Mutating a minibinder against the ribonuclease VapC, one residue at a time

The target is the ribonuclease VapC from Hyphomicrobiales, and the binder is an 81-residue minibinder. VapC proteins are best known as the toxin halves of bacterial toxin-antitoxin pairs.

Target sequence, VapC: MAYLLDVSVVIALIDRTHIGHDAANLWFADARPRGWATCPIVENGVVRIMSQSSYPNAQASPAVVAAALQQLCRLPAHEFWPDGLSLTSSTLFDLQALSSAHHVTDMYLLGLAAAHDGKLATFDRRLRTEAVQNGPQHIEIIA
Starting binder sequence: SDAEEAFSPANLAKAARLAKRFLKELGLPKVTEEQKRRIVEIVERKGGKFAKNPGKLRLYVLAYADDPDKFEAAVRELNRQ

The predicted pose of the binder on its target:
């Protein structure tokens, strides 16, 4: 059983200035040996967000952020998971339960974790799981 | 000026101590002791802007500890900004 890390968890791992840095790294030290994953949406999101000029913490160029992410992904037990689900055609998703534009990506990532028999690791205690089949079984909240 | 402050001996020494700490904390198994020494030497010469931004230093160390030539190039670019 492996953990798909959402964007904010990966950012917290690599950015010492992020409010969740200590919590993410403490959790990751315990969880990482069980297996952990990134996917294209998460990797692209990390590089884009941290490289924006408005990013308030350890901002850097896309090249620096991508290089830092690359080194993180070389730690043991990492898997890369392609975005191999369709939000609109996979039976894992209940489209009528999609109620907020802000949560669409989170629900997709939860579905991807479910498809891999894993869990989405997130800080978001309010993450809605109704749109994903067996959603509550596939979420890991980092405290 | 901010550029003069960034290259003060105190700021360079602080940045170098931080770089040594982050190299230990990150536990990068494929980074050799020679690479670590070169990273610290680059910070001792050019890393003063990191003294007040430890998060940025940690990110740069994570990104390039295994390639000190790329680390030096990235620091040079930072100093041009």
């Amino acid at each position: 059983m492996a953990y798909l890390l959402d964007v904010s968890v990966v950012i917290a791992l690599i950015d010492r200035t992020h409010i969740g840095h200590d919590a993410a790294n403490l959790w990751f030290a315990d969880a990482r040996p069980r297996g952990w994953a990134t996917c294209p949406i998460v990797e692209n999101g990390v590089v884009r967000i941290m490289s924006q000029s408005s990013y308030p913490n350890a901002q850097a160029s896309p090249a620096v952020v991508a290089a830092a992410l690359q080194q993180l992904c070389r730690l043991p037990a990492h898997e890369f998971w392609p975005d191999g689900l369709s939000l609109t055609s996979s039976t894992l998703f209940d489209l009528q339960a999609l109620s907020s534009a802000h949560h669409v990506t989170d629900m997709y990532l939860l579905g991807l974790a479910a498809a891999h028999d894993g869990k989405l690791a997130t800080f978001d205690r309010r993450l809605r799981t109704e749109a994903v089949q067996n959603g509550p079984q596939h979420i890991e909240i980092i405290a | 000026s901010d550029a003069e402050e960034a290259f003060s001996p105190a700021n360079l020494a602080k940045a170098a101590r931080l770089a040594k700490r982050f190299l230990k904390e990150l536990g990068l198994p494929k980074v050799t002791e020679e690479q670590k020494r070169r990273i610290v030497e680059i910070v001792e010469r050019k890393g003063g802007k990191f003294a007040k931004n430890p998060g940025k230093l940690r990110l740069y160390v994570l990104a390039y500890a295994d390639d000190p030539d790329k680390f030096e190039a990235a620091v040079r670019e930072l100093n041009r900004q």

Every structure and every binding effect described here is computed from predicted models; none has been measured in the laboratory.

The site on the target has two parts. One runs from Leu13 to His21 and includes Ile14 and the positively charged Arg16. The other runs from Ala58 to Leu75: a stretch of small and greasy residues (Val64, Ala67, Ala68), then the polar Gln71 and the positively charged Arg74. Met50 adds another hydrophobic surface.

The starting binder meets this site mostly with its helix 4. There, Leu59, Tyr60, Leu62, Ala63 and Tyr64 rest against the target's nonpolar residues. Lys56 and Arg58 hydrogen-bond to the target's backbone at Gln59 and Leu13. In the loop that follows, the binder's Asp66 hydrogen-bonds to Gln71 and forms a salt bridge with Arg74. Helix 2 adds Phe22 against Arg16, with the binder's Arg21 close by, and Lys30 lies in a loop near Arg74. The last two pairings bring like charges together.

Each mutant below is compared with the parent, meaning the best design so far. The first parent is the starting binder.

1. What happens when the small alanine at binder position 63, in helix 4, becomes the larger, polar asparagine (A63N)? Result: the mutation is computed to be strongly unfavorable, and the parent is kept. In the parent, Ala63 sits against the target's Ala67 and Ala68. The mutant has no reliably predicted placement, so its contacts can't be read. A likely reason is that a bulkier, polar side chain suits this small, nonpolar surface poorly.

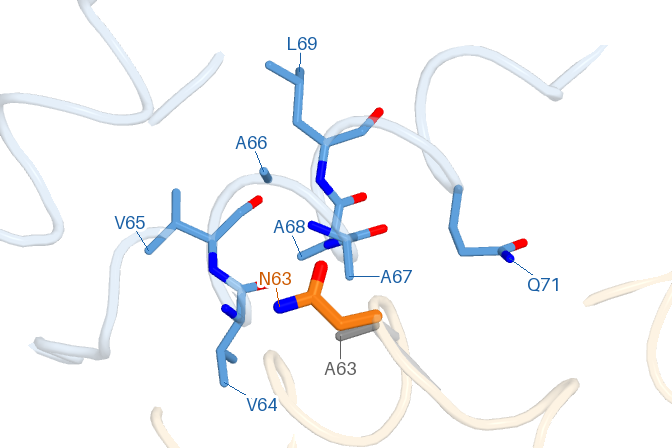
Close-up of A63N laid onto the parent's pose, with the old side chain in gray, the new one in orange and target residues including Ala67, Ala68 and Gln71 in blue. The close-ups each come from a single predicted structure, whose polar contacts are dashed; the text counts only contacts that most of the models share.

2. Can a long, charged side chain replace the leucine at position 62 of helix 4 (L62K)? Result: computed binding goes down by a large margin, and the parent stays as it was. Leu62 touches the target's Ile14, Ala68 and Gln71, two of which are nonpolar. With lysine, the model again settles on no dependable pose. Placing a positive charge against a largely greasy surface probably carries a cost that nothing here repays.

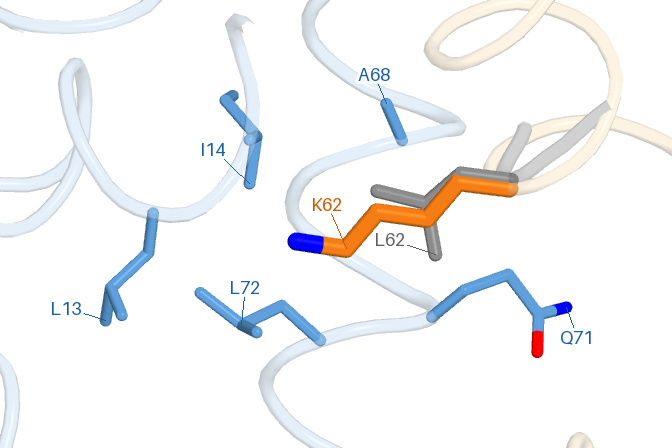
Close-up of L62K laid onto the parent's pose, with target residues Leu13, Ile14, Ala68, Gln71 and Leu72.

3. What if the charge at position 66, in the loop after helix 4, is reversed (D66R)? Result: this mutant is expected to reduce affinity, so the parent is unchanged. Asp66 hydrogen-bonds to the target's Gln71 and pairs with Arg74. The new arginine loses both interactions and faces Arg74 with the same charge. Repulsion in place of attraction is the likely problem. Contacts also disappear elsewhere: the binder's Arg58 no longer hydrogen-bonds to the backbone of Leu13, and Tyr64 moves off Val64.

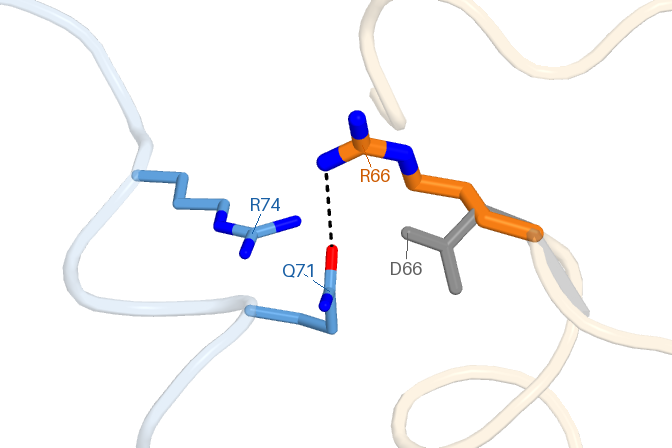
Close-up of D66R beside target residues Gln71 and Arg74.

4. How much of leucine's bulk does position 62 need, if the side chain stays nonpolar (L62A)? Result: the mutation is computed to be unfavorable, and the parent remains in place. Leu62 covers the target's Ile14, Ala68 and Gln71, whereas alanine only grazes Gln71. The simplest inference is that the shorter side chain leaves hydrophobic surface uncovered. The binder's Arg58 also loses its hydrogen bond to the backbone of Leu13 and ends up near the like-charged Arg16, while Tyr64 loses Val64.

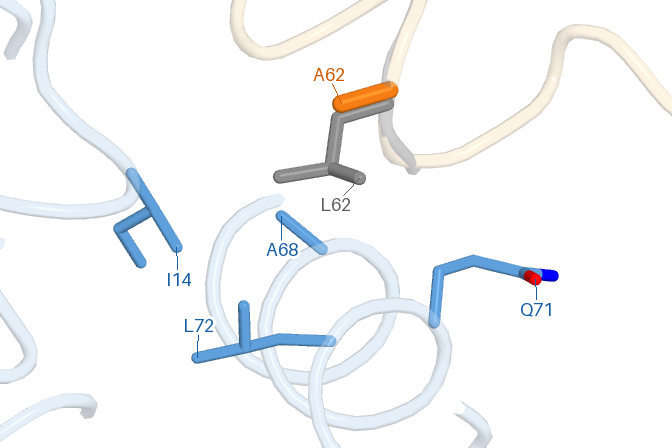
Close-up of L62A with target residues Ile14, Ala68, Gln71 and Leu72.

5. Does an aromatic side chain suit position 58 of helix 4 better than the arginine already there (R58Y)? Result: computed binding goes up by a large margin, and the R58Y mutant becomes the new parent. Arg58 hydrogen-bonds to the backbone of Leu13 and lies against the target's Arg16, a residue of the same charge. Tyr58 gives up that hydrogen bond but rests against Ile14, Arg16 and His21. An uncharged aromatic ring probably suits this mixed surface better than a second positive charge does.

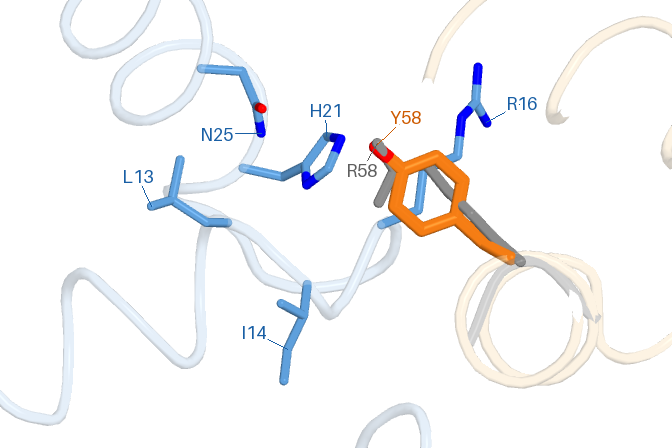
Close-up of R58Y among target residues Leu13, Ile14, Arg16, His21 and Asn25.

6. Does the negative charge at position 25 of helix 2 matter (E25Q)? Result: computed binding holds about level, so the parent is retained. In this parent, Glu25 forms a salt bridge with the target's Arg16. The neutral glutamine makes only slight contact with Arg16, and the binder's Arg21 is no longer close to it either. The salt bridge therefore seems to add little to predicted affinity, perhaps because losing it coincides with the loss of a like-charge contact.

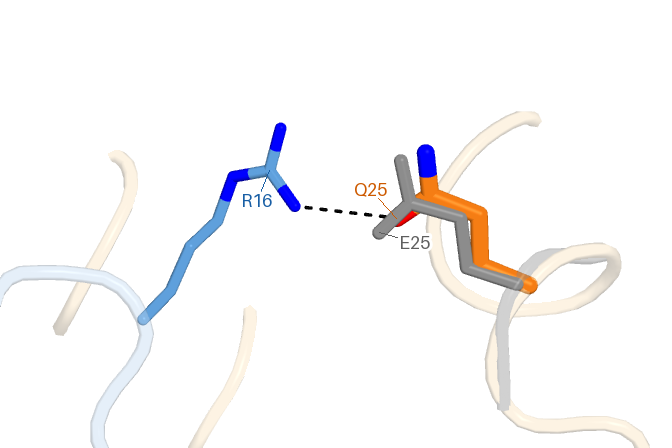
Close-up of E25Q next to target residue Arg16.

7. Will position 62 accept a larger, aromatic side chain (L62F)? Result: the mutant is expected to leave affinity roughly where it was, and the parent is not replaced. Phe62 keeps the contacts that Leu62 makes with the target's Ile14 and Gln71, but trades Ala68 for Leu72. One nonpolar neighbor replaces another, which may be why the prediction barely moves.

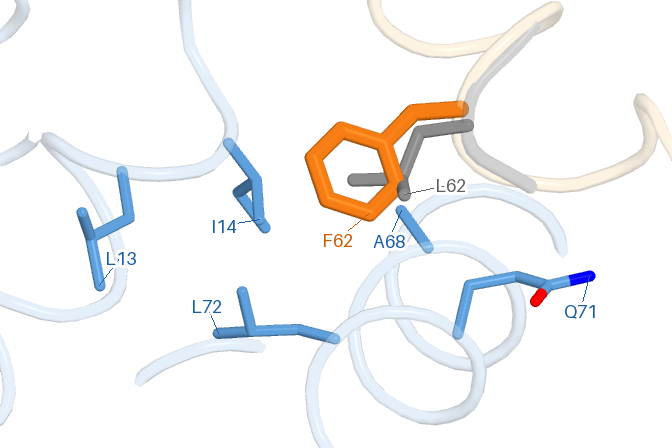
Close-up of L62F with target residues Leu13, Ile14, Ala68, Gln71 and Leu72.

8. Is a modest nonpolar enlargement tolerated at position 63 (A63V)? Result: the mutation is computed to be highly unfavorable, and the parent carries on. Val63 still touches the target's Ala67 and Ala68, and its backbone even gains a hydrogen bond to Gln71. Around it, though, Lys56 loses its hydrogen bond to the backbone of Gln59, and Leu59 swaps Val64 and Ala68 for Ala58. Valine is as greasy as alanine, so its extra size is the likelier culprit.

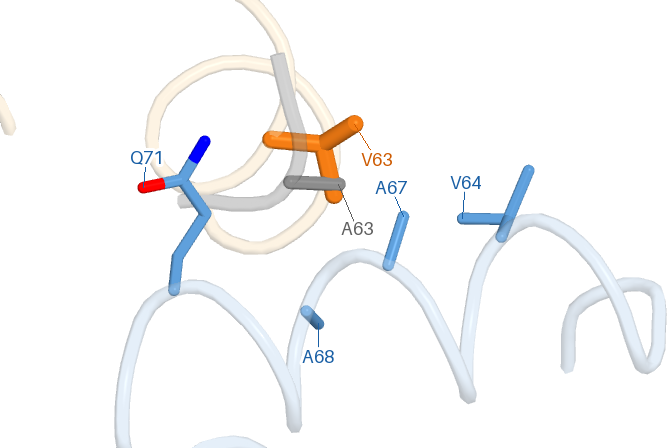
Close-up of A63V with target residues Val64, Ala67, Ala68 and Gln71.

9. What does a large aromatic side chain do at position 30, in the loop after helix 2 (K30W)? Result: the mutation is computed to be favorable, and it joins R58Y in the new parent. Lys30 has no steady contact with the target in the previous parent. Trp30 hydrogen-bonds to Gln71 and rests against Gln71, Arg74 and Leu75. The gain plausibly comes from a broad, uncharged side chain covering surface that the lysine left open. The backbone of the binder's Leu62 also picks up a hydrogen bond to Gln71.

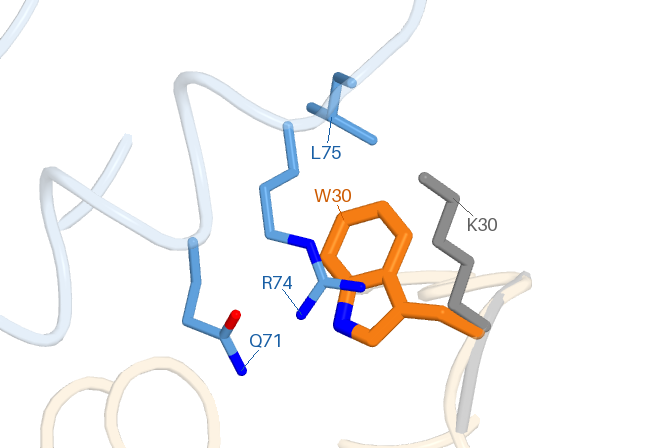
Close-up of K30W with target residues Gln71, Arg74 and Leu75.

10. Does position 60 of helix 4 need its tyrosine (Y60V)? Result: computed binding stays about the same, and the parent is kept. Tyr60 leans on the target's Val64, while the smaller valine hardly reaches it. Two hydrogen bonds vanish as well: from Lys56 to the backbone of Gln59, and from the backbone of Leu62 to Gln71. With so little change in the prediction, none of these contacts looks critical.

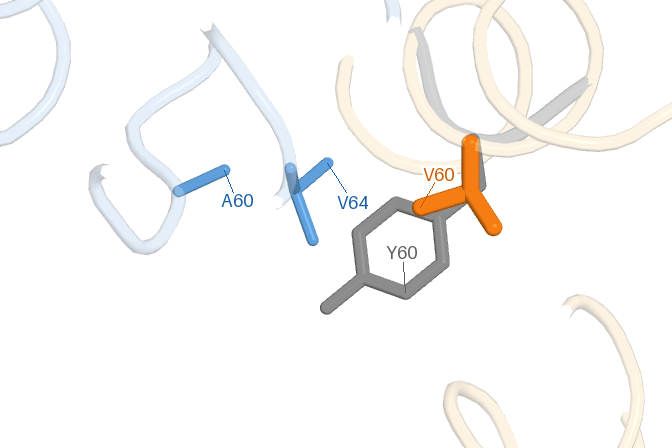
Close-up of Y60V near target residues Ala60 and Val64.

11. Can position 59 of helix 4 switch from leucine to a long, charged arginine (L59R)? Result: the mutant is expected to reduce affinity severely, and the parent is untouched. Leu59 is surrounded by the target's Ile14, Met50, Val64 and Ala68, all of them nonpolar. No confident arrangement emerges for the arginine. A charge with no evident partner in such greasy surroundings is the probable cause.

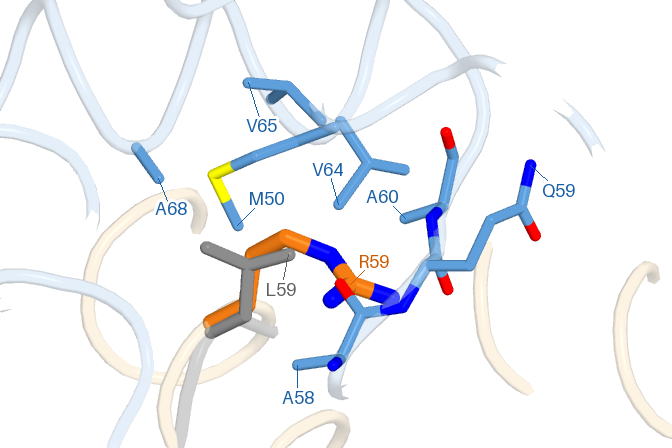
Close-up of L59R laid onto the parent's pose, with target residues including Met50, Val64, Val65 and Ala68.

12. What if the phenylalanine at position 22 of helix 2 becomes a small, polar asparagine (F22N)? Result: the prediction shows no meaningful change, and the parent stands. Phe22 lies against the target's Arg16, which Asn22 scarcely meets. The backbone hydrogen bond from Leu62 to Gln71 is lost too. The aromatic contact with Arg16 appears to contribute little here, possibly because other binder residues also meet that arginine.

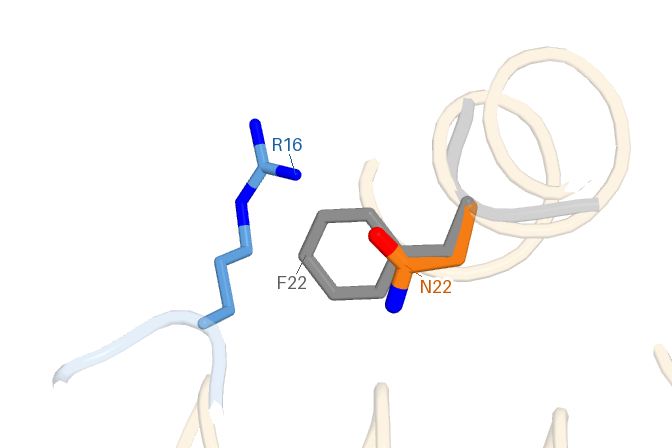
Close-up of F22N beside target residue Arg16.

13. How does position 63 respond to a negatively charged side chain (A63E)? Result: computed binding goes down steeply, and the parent is kept. The contacts of Ala63 with the target's Ala67 and Ala68 give way to a model with no trustworthy placement. Glutamate is both larger than alanine and charged, and either property could be at odds with this tight, nonpolar spot.

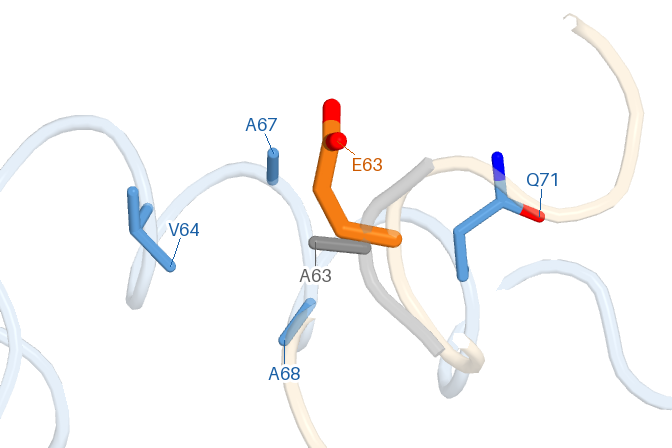
Close-up of A63E with target residues Val64, Ala67, Ala68 and Gln71.

14. Can phenylalanine stand in for leucine at position 59, keeping the site hydrophobic (L59F)? Result: the mutation is computed to be very unfavorable, and the parent holds its place. This is surprising from the contacts alone. Phe59 still touches the target's Ile14, Met50 and Ala68, and it exchanges Val64 for Ala60 and Val65, while the binder's Tyr64 gains Val64. The contact list doesn't explain so large a drop. A ring too big for the space leucine fills is one possibility.

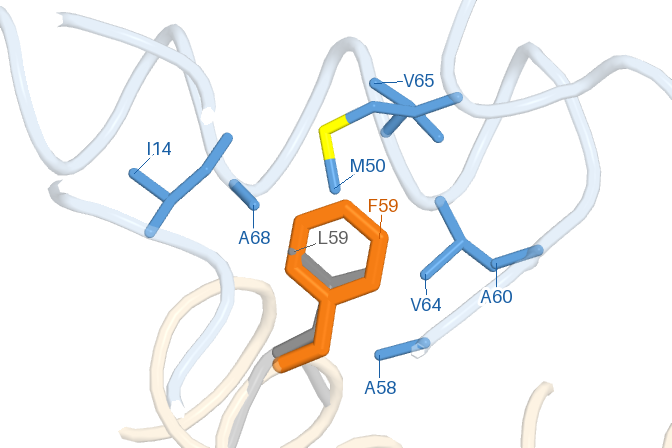
Close-up of L59F with target residues including Ile14, Met50, Ala60, Val64 and Ala68.

15. What does reversing the charge at position 25 do (E25R)? Result: computed binding is about unchanged, and the parent is retained. Glu25's salt bridge with the target's Arg16 is replaced by a like-charge approach. Arg25 also hydrogen-bonds to His21 and forms a salt bridge with the target's Asp22, and these new interactions may offset the repulsion. The backbone hydrogen bond from Leu62 to Gln71 disappears.

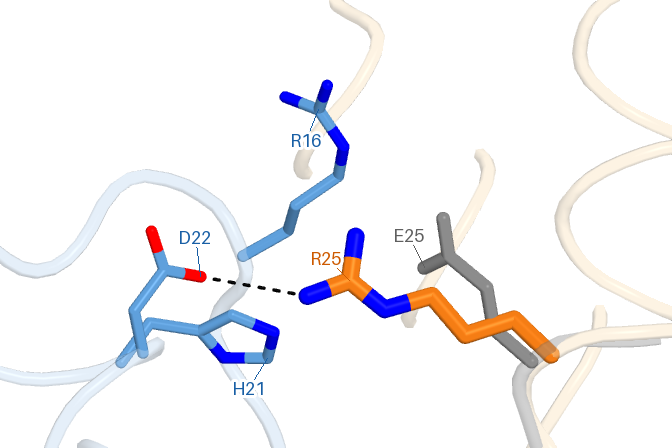
Close-up of E25R with target residues Arg16, His21 and Asp22.

16. Is the lysine at position 56, near the start of helix 4, replaceable by a nonpolar leucine (K56L)? Result: the mutant is expected to bind about as well as the parent, which is kept. Lys56 hydrogen-bonds to the backbone of the target's Gln59. Leu56 makes only light contact with Ala58, Gln59 and Ala60, and Leu62 loses its backbone hydrogen bond to Gln71. Neither hydrogen bond seems to carry much weight in the prediction.

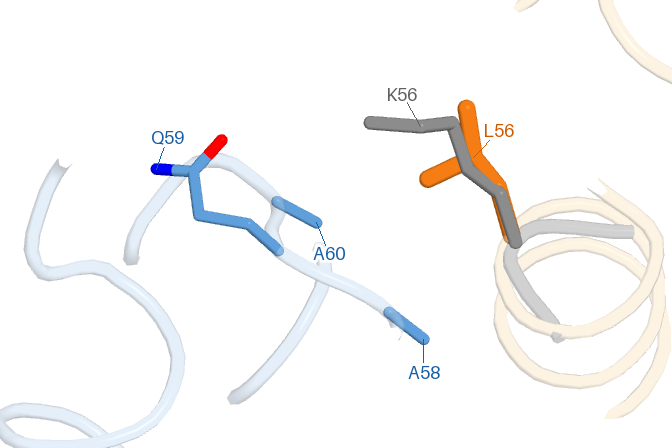
Close-up of K56L with target residues Ala58, Gln59 and Ala60.

17. Does E25Q behave differently now that the parent carries both Tyr58 and Trp30? Result: no clear shift appears in computed binding, and the parent stays. Gln25 replaces the salt bridge to the target's Arg16 with a hydrogen bond to the same residue. In either parent, then, the charge on Glu25 looks dispensable.

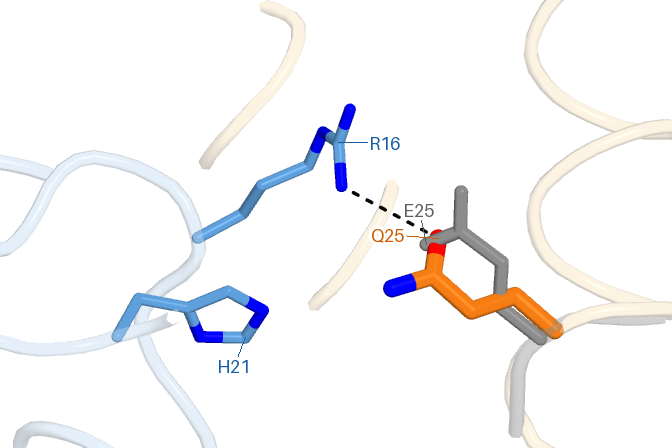
Close-up of E25Q in the later parent, with target residues Arg16 and His21.

18. Is any uncharged, hydrophobic side chain enough at position 58, or does the tyrosine matter (Y58L)? Result: the mutation is computed to be unfavorable, and the parent is not changed. Tyr58 reaches the target's Ile14, Arg16 and His21, but Leu58 keeps only Arg16. Glu25 loses its salt bridge with Arg16, and Leu62 its backbone hydrogen bond to Gln71. Removing arginine's charge is evidently not the whole story; the size and aromatic character of tyrosine probably matter too.

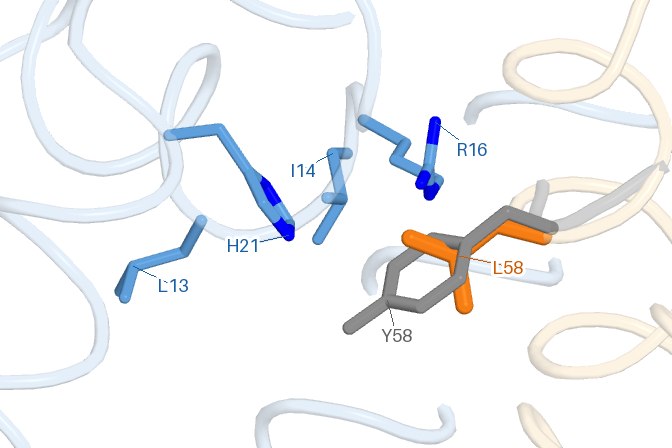
Close-up of Y58L with target residues Leu13, Ile14, Arg16 and His21.

19. What if position 63 becomes smaller still (A63G)? Result: predicted affinity stays much the same, and the parent remains the best design. Gly63 only skims the target's Ala67, Ala68 and Gln71. Leu59 loses Val64 and Ala68 and gains Ala58, the same shift seen with A63V. Because that shift comes without a penalty here, it can't by itself account for valine's poor result. Excess size remains the better explanation.

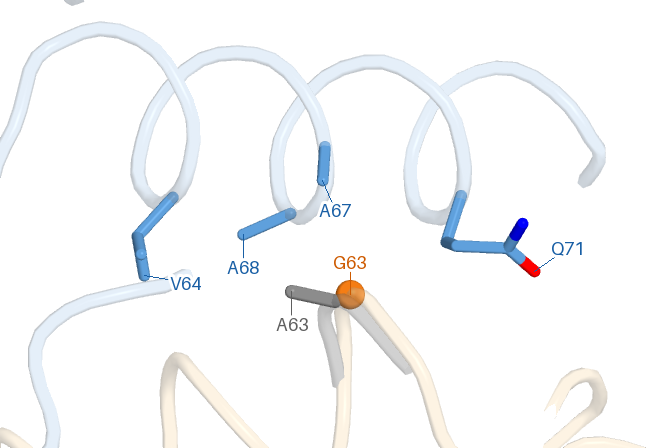
Close-up of A63G with target residues Val64, Ala67, Ala68 and Gln71.

The best design is the starting binder with R58Y + K30W, computed to bind far better than the start.

Final binder sequence: SDAEEAFSPANLAKAARLAKRFLKELGLPWVTEEQKRRIVEIVERKGGKFAKNPGKLYLYVLAYADDPDKFEAAVRELNRQ

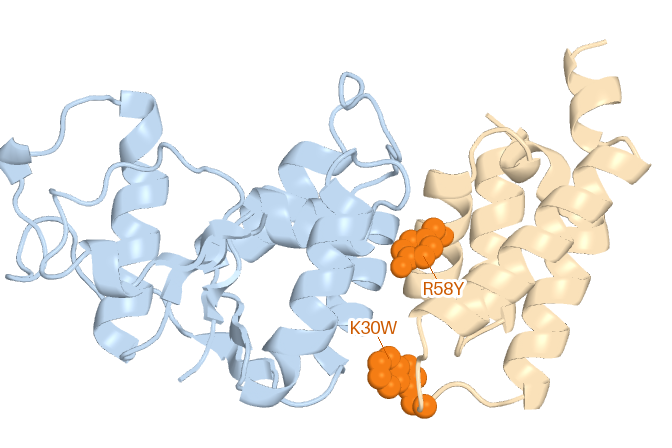
The whole final complex, with the target in pale blue, the binder in pale orange and the changed side chains, Trp30 and Tyr58, as orange spheres.

What does this target want from a binder? The predictions favor a helix that sets well-fitted nonpolar side chains against the surface formed by Ile14, Met50, Val64, Ala67 and Ala68, with aromatic residues at its edges.

Binder positions 59, 62 and 63 carry the middle of the interface. Position 59 favors leucine: both the charged arginine and the larger phenylalanine are predicted to do badly. Position 62 needs hydrophobic bulk. Leucine and phenylalanine serve about equally, alanine is too short and lysine is strongly disfavored. Position 63 needs to stay small. Alanine and glycine are predicted to be equivalent, while asparagine, valine and glutamate all cost a great deal.

Two aromatic positions bring the computed gains. Tyrosine at 58 outperforms both arginine and leucine beside Ile14, Arg16 and His21. Tryptophan at 30 improves on lysine near Gln71, Arg74 and Leu75, though no other replacement was tried there.

Charge matters most clearly at position 66, where aspartate faces Arg74 and arginine is unfavorable. That mutant also lost contacts elsewhere, so repulsion may not be the only cause. A negative charge near Arg16 is less important, since position 25 accepts glutamate, glutamine or arginine with little predicted change.

Positions 22, 56 and 60 also tolerated the single replacement tried at each, which makes them plausible places to adjust other properties. What the predictions advise against is extra bulk at 59 or 63, charge at 59, 62 or 63, and a positive charge facing Arg74 from position 66.